# Mutating a minibinder against the STAS domain of glutaminase 1

The target was the STAS domain of glutaminase 1 from Bradyrhizobium diazoefficiens.

Target sequence: REILAAHEQEVRIIELVGTLSLSAVDYVSRRLAGRPRPQFVIFDLHRVTSTTRAGARLVAEAFEELAALNVTVVLSGVRRASKEWNTLREWTAELKNVRDFYLLDTAIEWAED

Starting binder sequence: EIFILYRRLKHKGKIYPVLTFVNAKEKDLPKVIDELKKEADNDDIVLLDSKEAPEVFDELFFN

The two are predicted to dock like this:
């Protein structure tokens, strides 16, 4: 059975784990560039255990660059309890094509709406 | 180092493929995978090598 045999939805889900790094967002951006783009990409950050203020800013900038490819970037699981996570939220809150949700389930429901 | 996993998520009767990017040291990757299996009801997690990851990404995002 193919990995993608049942894939028919408009949403694409990326999960990040461990230390927050721009590398994953860059990976997605580079592969989407010049190609047909999905309407929604969800980045679930629920399992990110570590971030720095500088790392969060770089990742926010990478999300902005991805959103500029006419993709709606959806964030879920963004923590609220530290300056590093506040940096990510503050930078992304100003972006038109970036939305954040507390839970992945809610983000999926919103994107499918 | 970035490791890329493929997993499946069930939500409201639908199955969503998920690409998981793990930023950790290689020695810590088995622990991360074990934690993911414990938290998920689904333990089908596939580690993708450098050739497989772009192929799976392209199938998920462009099909």
């Amino acid at each position: 059975r193919e990995i993608l045999a049942a894939h028919e939805q408009e949403v694409r889900i990326i999960e990040l784990v461990g230390t927050l790094s721009l590398s994953a967002v860059d990976y997605v951006s580079r592969r989407l560039a010049g190609r047909p783009r999905p309407q929604f990409v969800i980045f679930d950050l629920h399992r990110v255990t570590s971030t720095t203020r500088a790392g969060a800013r770089l990742v926010a900038e990478a999300f902005e660059e991805l959103a500029a490819l006419n993709v709606t970037v959806v964030l879920s699981g963004v923590r609220r309890a530290s300056k590093e996570w506040n940096t990510l939220r503050e930078w992304t809150a100003e972006l038109k094509n970036v939305r954040d949700f507390y839970l992945l389930d809610t983000a999926i429901e919103w994107a499918e709406d | 180092e970035i490791f890329i996993l493929y997993r499946r998520l069930k939500h409201k009767g639908k199955i969503y493929p998920v690409l998981t990017f793990v930023n950790a040291k290689e020695k810590d990757l088995p622990k991360v995978i074990d934690e993911l299996k414990k938290e998920a009801d689904n333990d089908d997690i596939v580690l993708l090598d450098s050739k497989e990851a772009p192929e799976v990404f392209d199938e998920l995002f462009f099909n």

All structures and changes in binding were predicted by computation, and none was checked by experiment.

## 1. F62I

F62I, in the binder's second helix, left predicted binding about the same and was not kept. The phenylalanine had rested against target L32, R35 and P36, whereas isoleucine reached only R35. The neighbouring binder F61 also lost target L32 and P38, so this edge of the interface apparently tolerated looser packing.

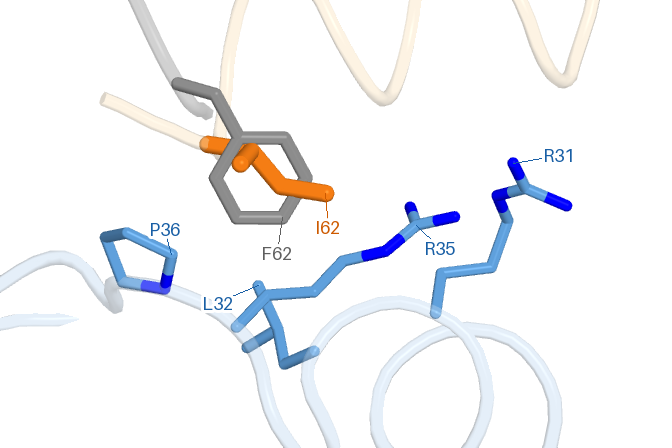
F62I, with the old side chain in gray, the new one in orange, and target R31, L32, R35 and P36 in blue. These views use one predicted model apiece and draw its polar contacts as dashes; the discussion ignores those that don't recur across predictions.

## 2. N23Q

The calculation was indifferent to N23Q, in the binder's second strand, and the parent sequence stood. Glutamine preserved the backbone hydrogen bonds to target V17 and T19. Its longer side chain exchanged a hydrogen bond to the T19 backbone for one to target S21, seemingly an even trade.

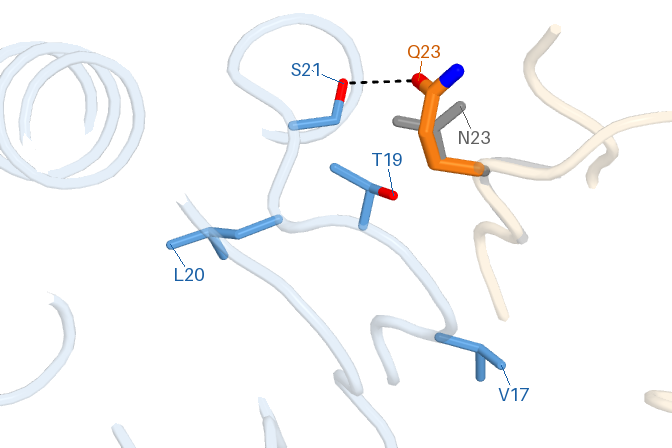
N23Q beside target V17, T19 and S21.

## 3. N23D

N23D also made no appreciable predicted difference and was set aside. Aspartate, which lacks the amide donor, gave up the side-chain hydrogen bond to the backbone of target T19 but lay against T19 and S21. Main-chain pairing with target V17 and T19 survived, suggesting that the side-chain bond was dispensable.

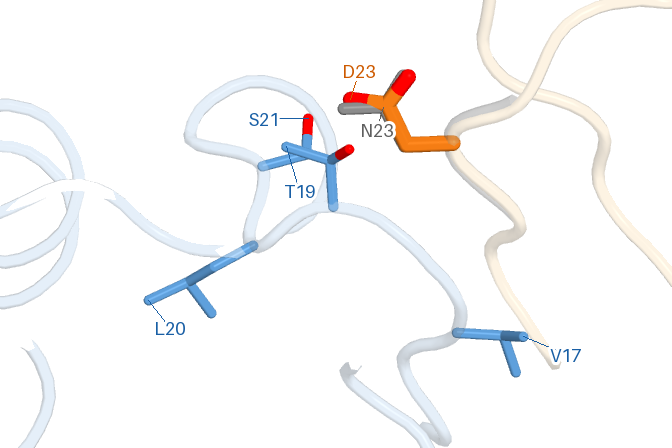
N23D with target V17, T19, L20 and S21.

## 4. Y16R and F61Y

Combining Y16R in the second strand with F61Y in the second helix gave a predicted loss, and neither was kept. Arginine formed a salt bridge with target E112 but gave up the ring's contacts with Q9, V11, I13 and I108. Binder Y61 retained target R12 and I14 and hydrogen-bonded to the I13 backbone, while losing L32, P38 and V41. Binder L19 also lost its backbone bond to target I13. Reduced hydrophobic packing was a plausible cause, though the cost could not be assigned to either mutation.

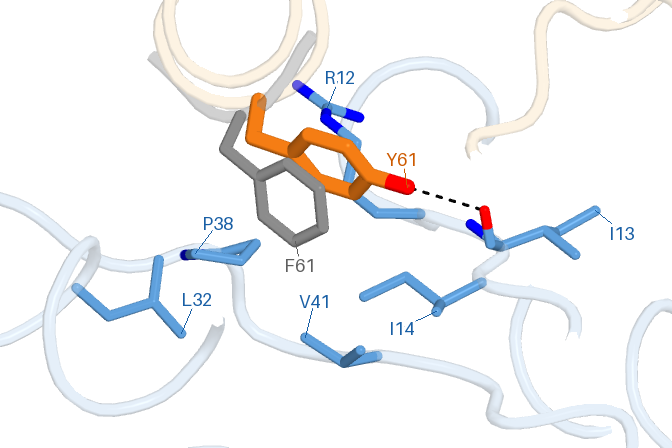
F61Y among target R12, I13, I14, L32, P38 and V41.

## 5. P54Y

P54Y, in the second helix, was neutral in the calculation, so proline stayed. It had only grazed target Y27 and R31, and tyrosine lay more fully against both. Elsewhere, binder I2 lost its contact with target S23, among other shifts that may have offset the added packing.

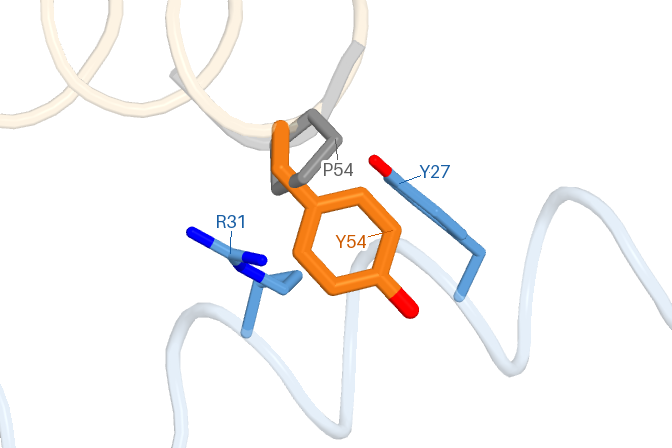
P54Y next to target Y27 and R31.

## 6. L36W and F61D

The mutant carrying L36W in the first helix and F61D in the second was strongly disfavored by the calculation and was discarded. Tryptophan replaced a contact with target R47 by a hydrogen bond to target E15. Aspartate made no lasting contact where phenylalanine had met target R12, I14, L32, P38 and V41. A short carboxylate suits such a largely hydrophobic patch poorly, which made F61D the likelier cause, although it was not tested alone.

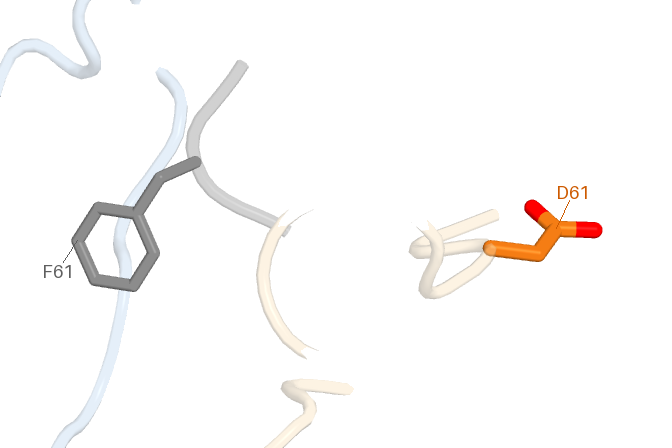
F61D, with the old binder laid onto the new pose and no target residue near enough to draw.

## 7. L9V and Y16F

Predicted binding held level with L9V and Y16F, in the first and second strands, and the parent sequence was retained. Binder position 9 only skimmed the target with either side chain. Phenylalanine at 16 kept target I13 but lost the hydrogen bond to E112 and the contacts with Q9, V11 and I108. A new salt bridge from binder K14 to target E8 may have compensated.

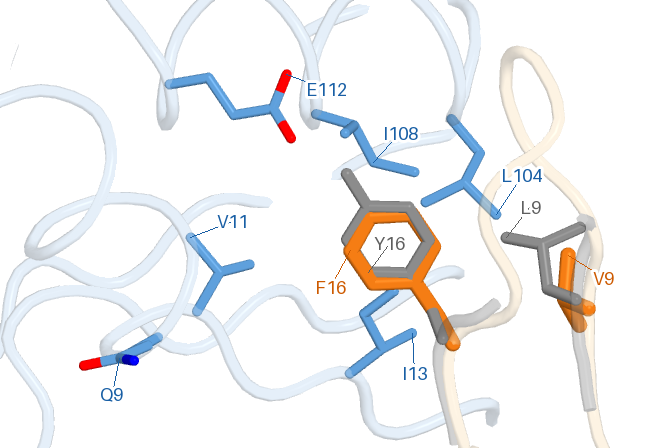
Y16F and L9V with target I13, L104, I108 and E112.

## 8. F57Q

F57Q, in the second helix, produced a predicted loss and was dropped. The phenyl ring had sat among target Y27, V28, R31 and L32, on the face of a helix. Glutamine reached only Y27, to which it hydrogen-bonded, and binder I2 and I4 lost their contacts with the same helix. A polar bond was apparently a poor substitute for broad nonpolar packing.

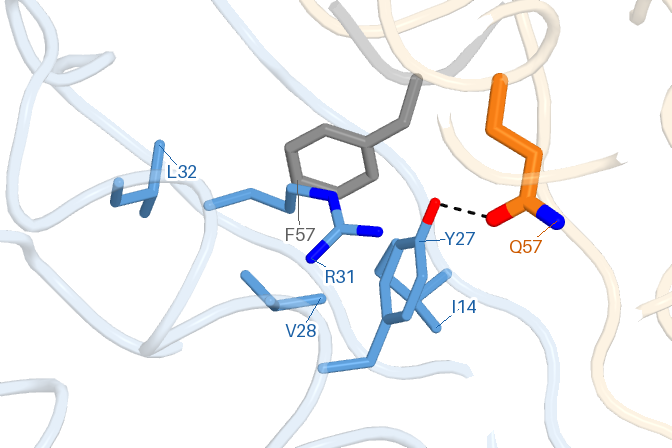
F57Q against target Y27, V28, R31 and L32.

## 9. R7A

R7A, in the first strand, brought neither a predicted gain nor a loss and was not adopted. Arginine had formed a salt bridge with target E15 while lying near the positive charge of target R47. Alanine removed both the attraction and the likely repulsion, which may have roughly cancelled.

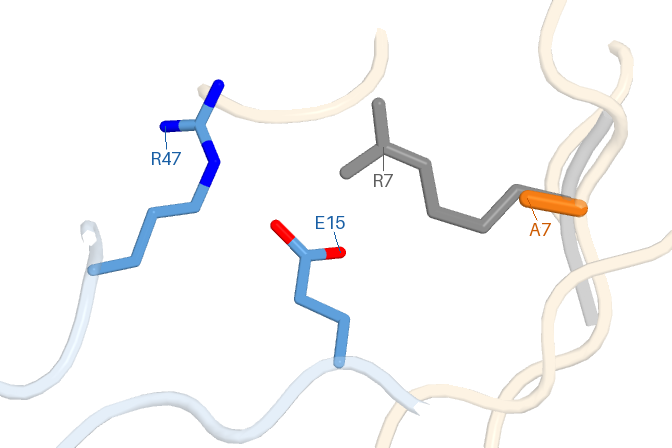
R7A near target E15 and R47.

## 10. I2M

I2M, near the start of the first strand, gave a slight predicted gain and entered the parent sequence. Isoleucine had touched only target S23, while methionine extended to A24 and Y27 as well. Its longer, flexible side chain probably followed the helix surface better, outweighing the loss of the side-chain bond from binder N23 to the target T19 backbone.

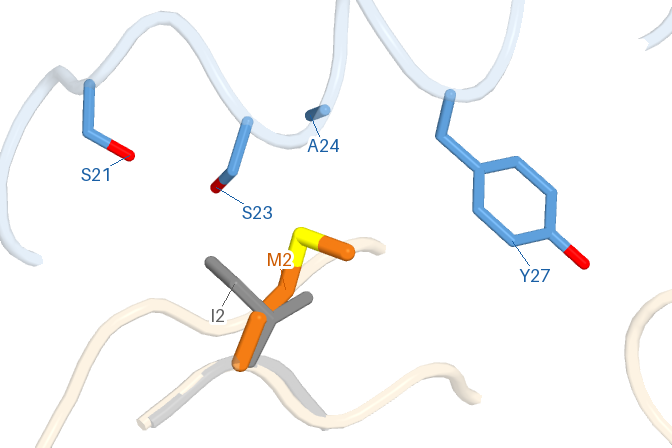
I2M alongside target S23, A24 and Y27.

## 11. H11T and L60I

The calculation favored H11T in the first strand together with L60I in the second helix, and both joined I2M in the parent sequence. Threonine kept the hydrogen bond to target D105 but shed histidine's packing against D105 and I108. Isoleucine at 60 made the same backbone hydrogen bond to target R12 as leucine had. These contacts did not explain the gain, and neither mutation was tested separately.

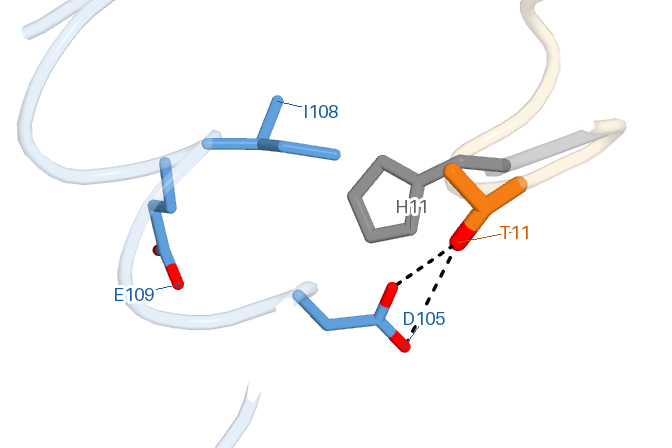
H11T with target D105, I108 and E109.

## 12. A24V and P54A

A24V in the second strand, paired with P54A in the second helix, came out level with the new parent sequence and was not carried forward. Valine brushed target G18, where alanine had made no steady contact. Binder A54 gained a backbone hydrogen bond to target Y27, which proline had scarcely reached. These peripheral additions seemed to matter little.

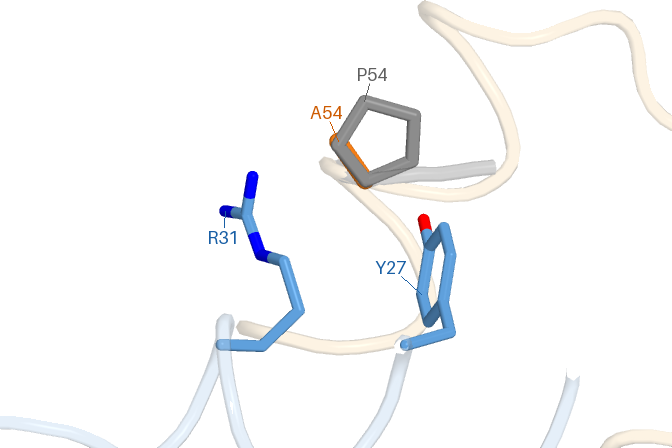
P54A from the double mutant, beside target Y27 and R31.

## 13. P54A

On its own, P54A again left the prediction essentially unchanged and was not kept. Alanine, like proline, only grazed target Y27 and R31, and the backbone bond seen in the double mutant did not recur. Together with the tyrosine mutant, this suggested that binder position 54 was permissive.

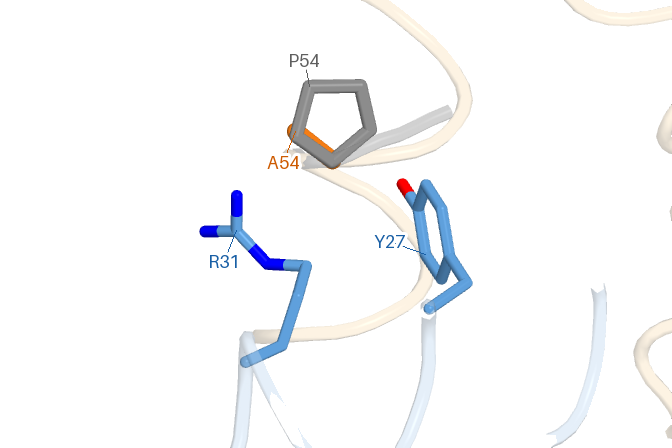
P54A alone, beside target Y27 and R31.

## 14. N23L and N63L

A predicted loss followed N23L in the second strand and N63L at the C terminus, so both asparagines stayed. Binder L23 maintained backbone pairing with target V17 and T19 but touched S21 without the hydrogen bond that asparagine made in this parent sequence. Position 63 lost a marginal contact with target Q9, and binder L19 lost its backbone bond to target I13. Position 23 may prefer a polar residue, since glutamine and aspartate had been tolerated, but N63L could also have contributed.

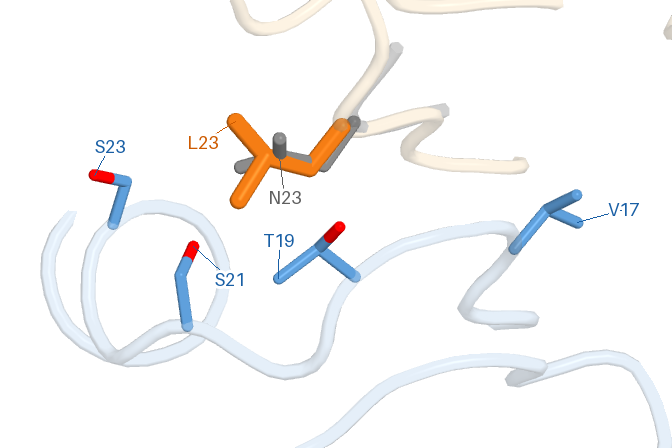
N23L with target V17, T19, S21 and S23.

## 15. Y16H

Y16H had little effect on predicted binding and was left out. Histidine remained against target I13 but lost I108 and E112, while binder K12 switched its salt bridge from target E109 to E112. Like phenylalanine, it preserved a ring against I13, which may have been all this position needed.

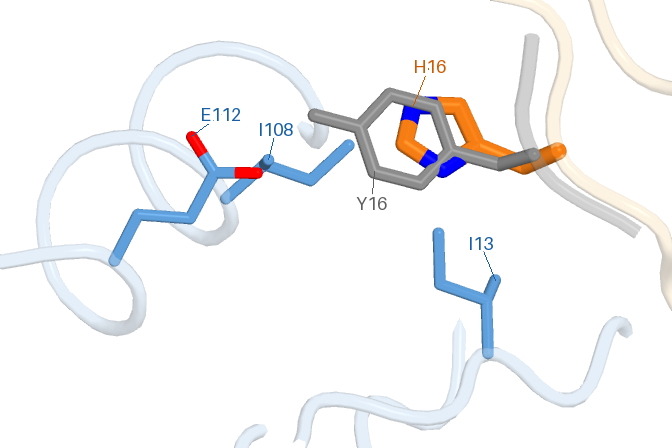
Y16H near target I13, I108 and E112.

## 16. R7N

R7N caused a large predicted loss, and arginine was retained. Asparagine gave up the salt bridge to target E15 and found no steady partner. Binder T11 also lost its hydrogen bond to target D105, and binder K12 its contacts with target D105 and E109. Because alanine had been tolerated, albeit in an earlier parent sequence, the missing E15 bridge alone was an inadequate explanation. Asparagine's low strand propensity may have unsettled the first strand and the loop after it.

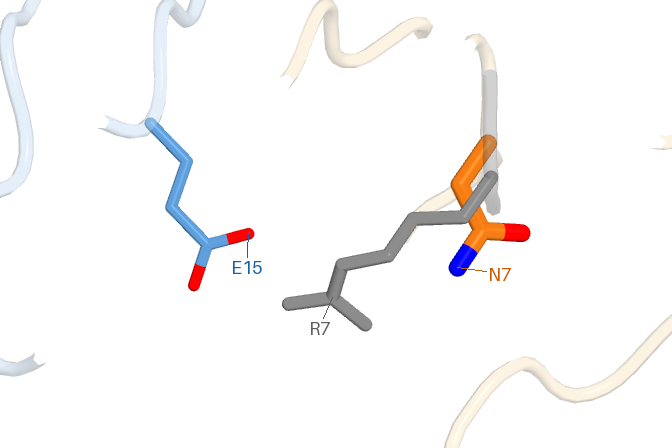
R7N and target E15.

## 17. E39D

Shortening an acidic side chain in the first helix with E39D was neutral in the calculation, and glutamate stayed. Aspartate kept both the packing and the salt bridge with target R47. The flexible arginine could apparently accommodate either length.

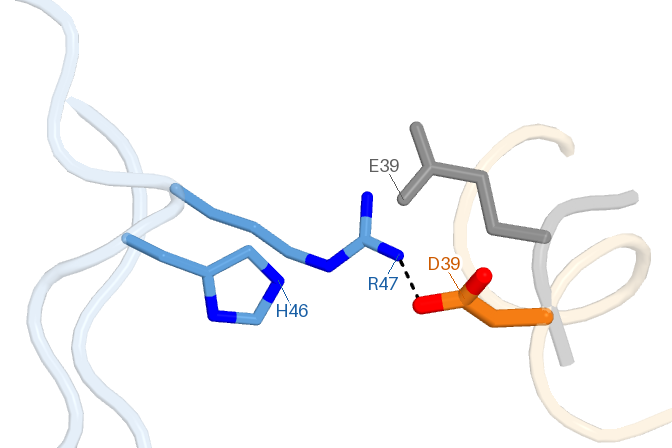
E39D beside target H46 and R47.

## 18. L19Y

L19Y, in the middle of the second strand, was heavily disfavored by the calculation and was rejected. Like leucine, tyrosine made backbone bonds to target I13 and E15 and lay against I14, so the local contacts did not explain the result. Farther along, binder N23 lost its main-chain pairing and packing with target T19, although its side chain regained a bond there. The bulkier ring may have distorted the strand.

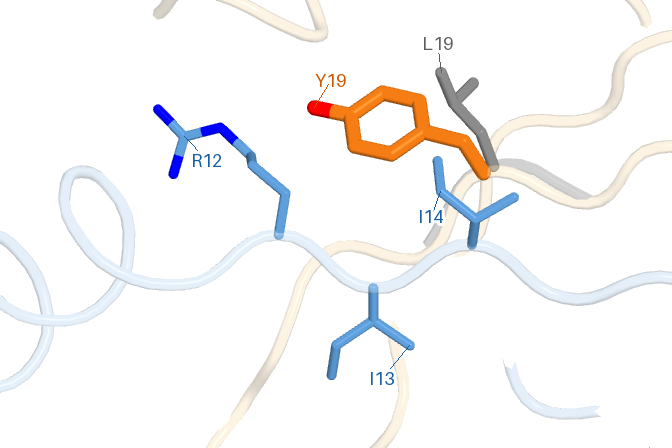
L19Y with target R12, I13 and I14.

## 19. V46E

V46E, in the third strand, yielded a slight predicted gain and was kept. Valine had made no steady contact, whereas glutamate lay against target R1 and formed a salt bridge with it. Binder Y6 and I15 also picked up contacts around target I3 and L4. The charge pair may have helped draw the target's N-terminal segment onto the binder, although the modelled position of a chain end deserves caution.

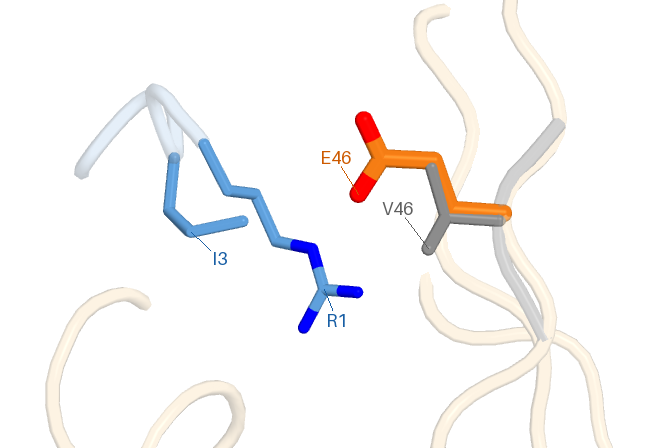
V46E next to target R1 and I3.

## The final design and the target's preferences

The best design carried I2M, H11T, V46E and L60I, which together amounted to a large predicted gain over the start, with a confidently modelled interface.

Final binder sequence: EMFILYRRLKTKGKIYPVLTFVNAKEKDLPKVIDELKKEADNDDIELLDSKEAPEVFDEIFFN

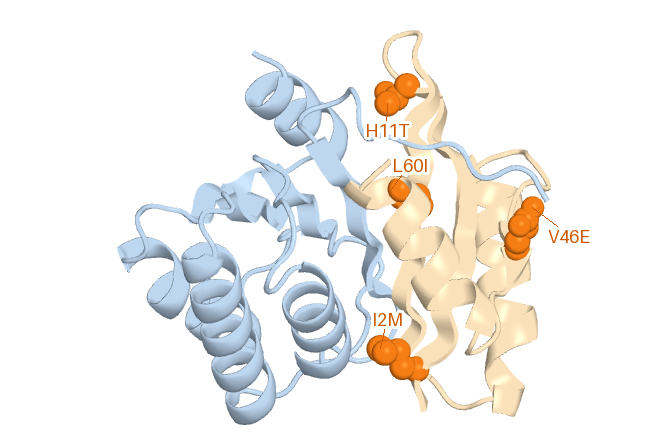
The final complex, with the target in pale blue, the binder in pale orange and the side chains that differ from the start as orange spheres.

The predictions favored a binder that paired its second strand with the target's strand, through backbone bonds from binder L19, F21 and N23 to target I13, E15, V17 and T19. Leucine was much preferred to tyrosine at binder position 19, while position 23 accepted each polar residue tried. At position 16, a ring against target I13 appeared sufficient.

Beside that pairing, the calculation favored hydrophobic cover for the target surface around I14, A24, Y27, V28 and L32. Phenylalanines at binder positions 21, 57 and 61 supplied most of it, and methionine at 2 extended it slightly. The evidence was direct for F57 and came only from double mutants for F61, while F21 was never varied.

Around the rim, the favored design placed an acid at binder position 46 toward target R1, and either acid served at 39 toward target R47. Binder T11 and I60 were favored as a pair, whereas the changes at 54 and 62 made little difference. The predictions argued against polar replacements for binder F57 and probably F61, tyrosine at 19, asparagine at 7, and leucines together at 23 and 63.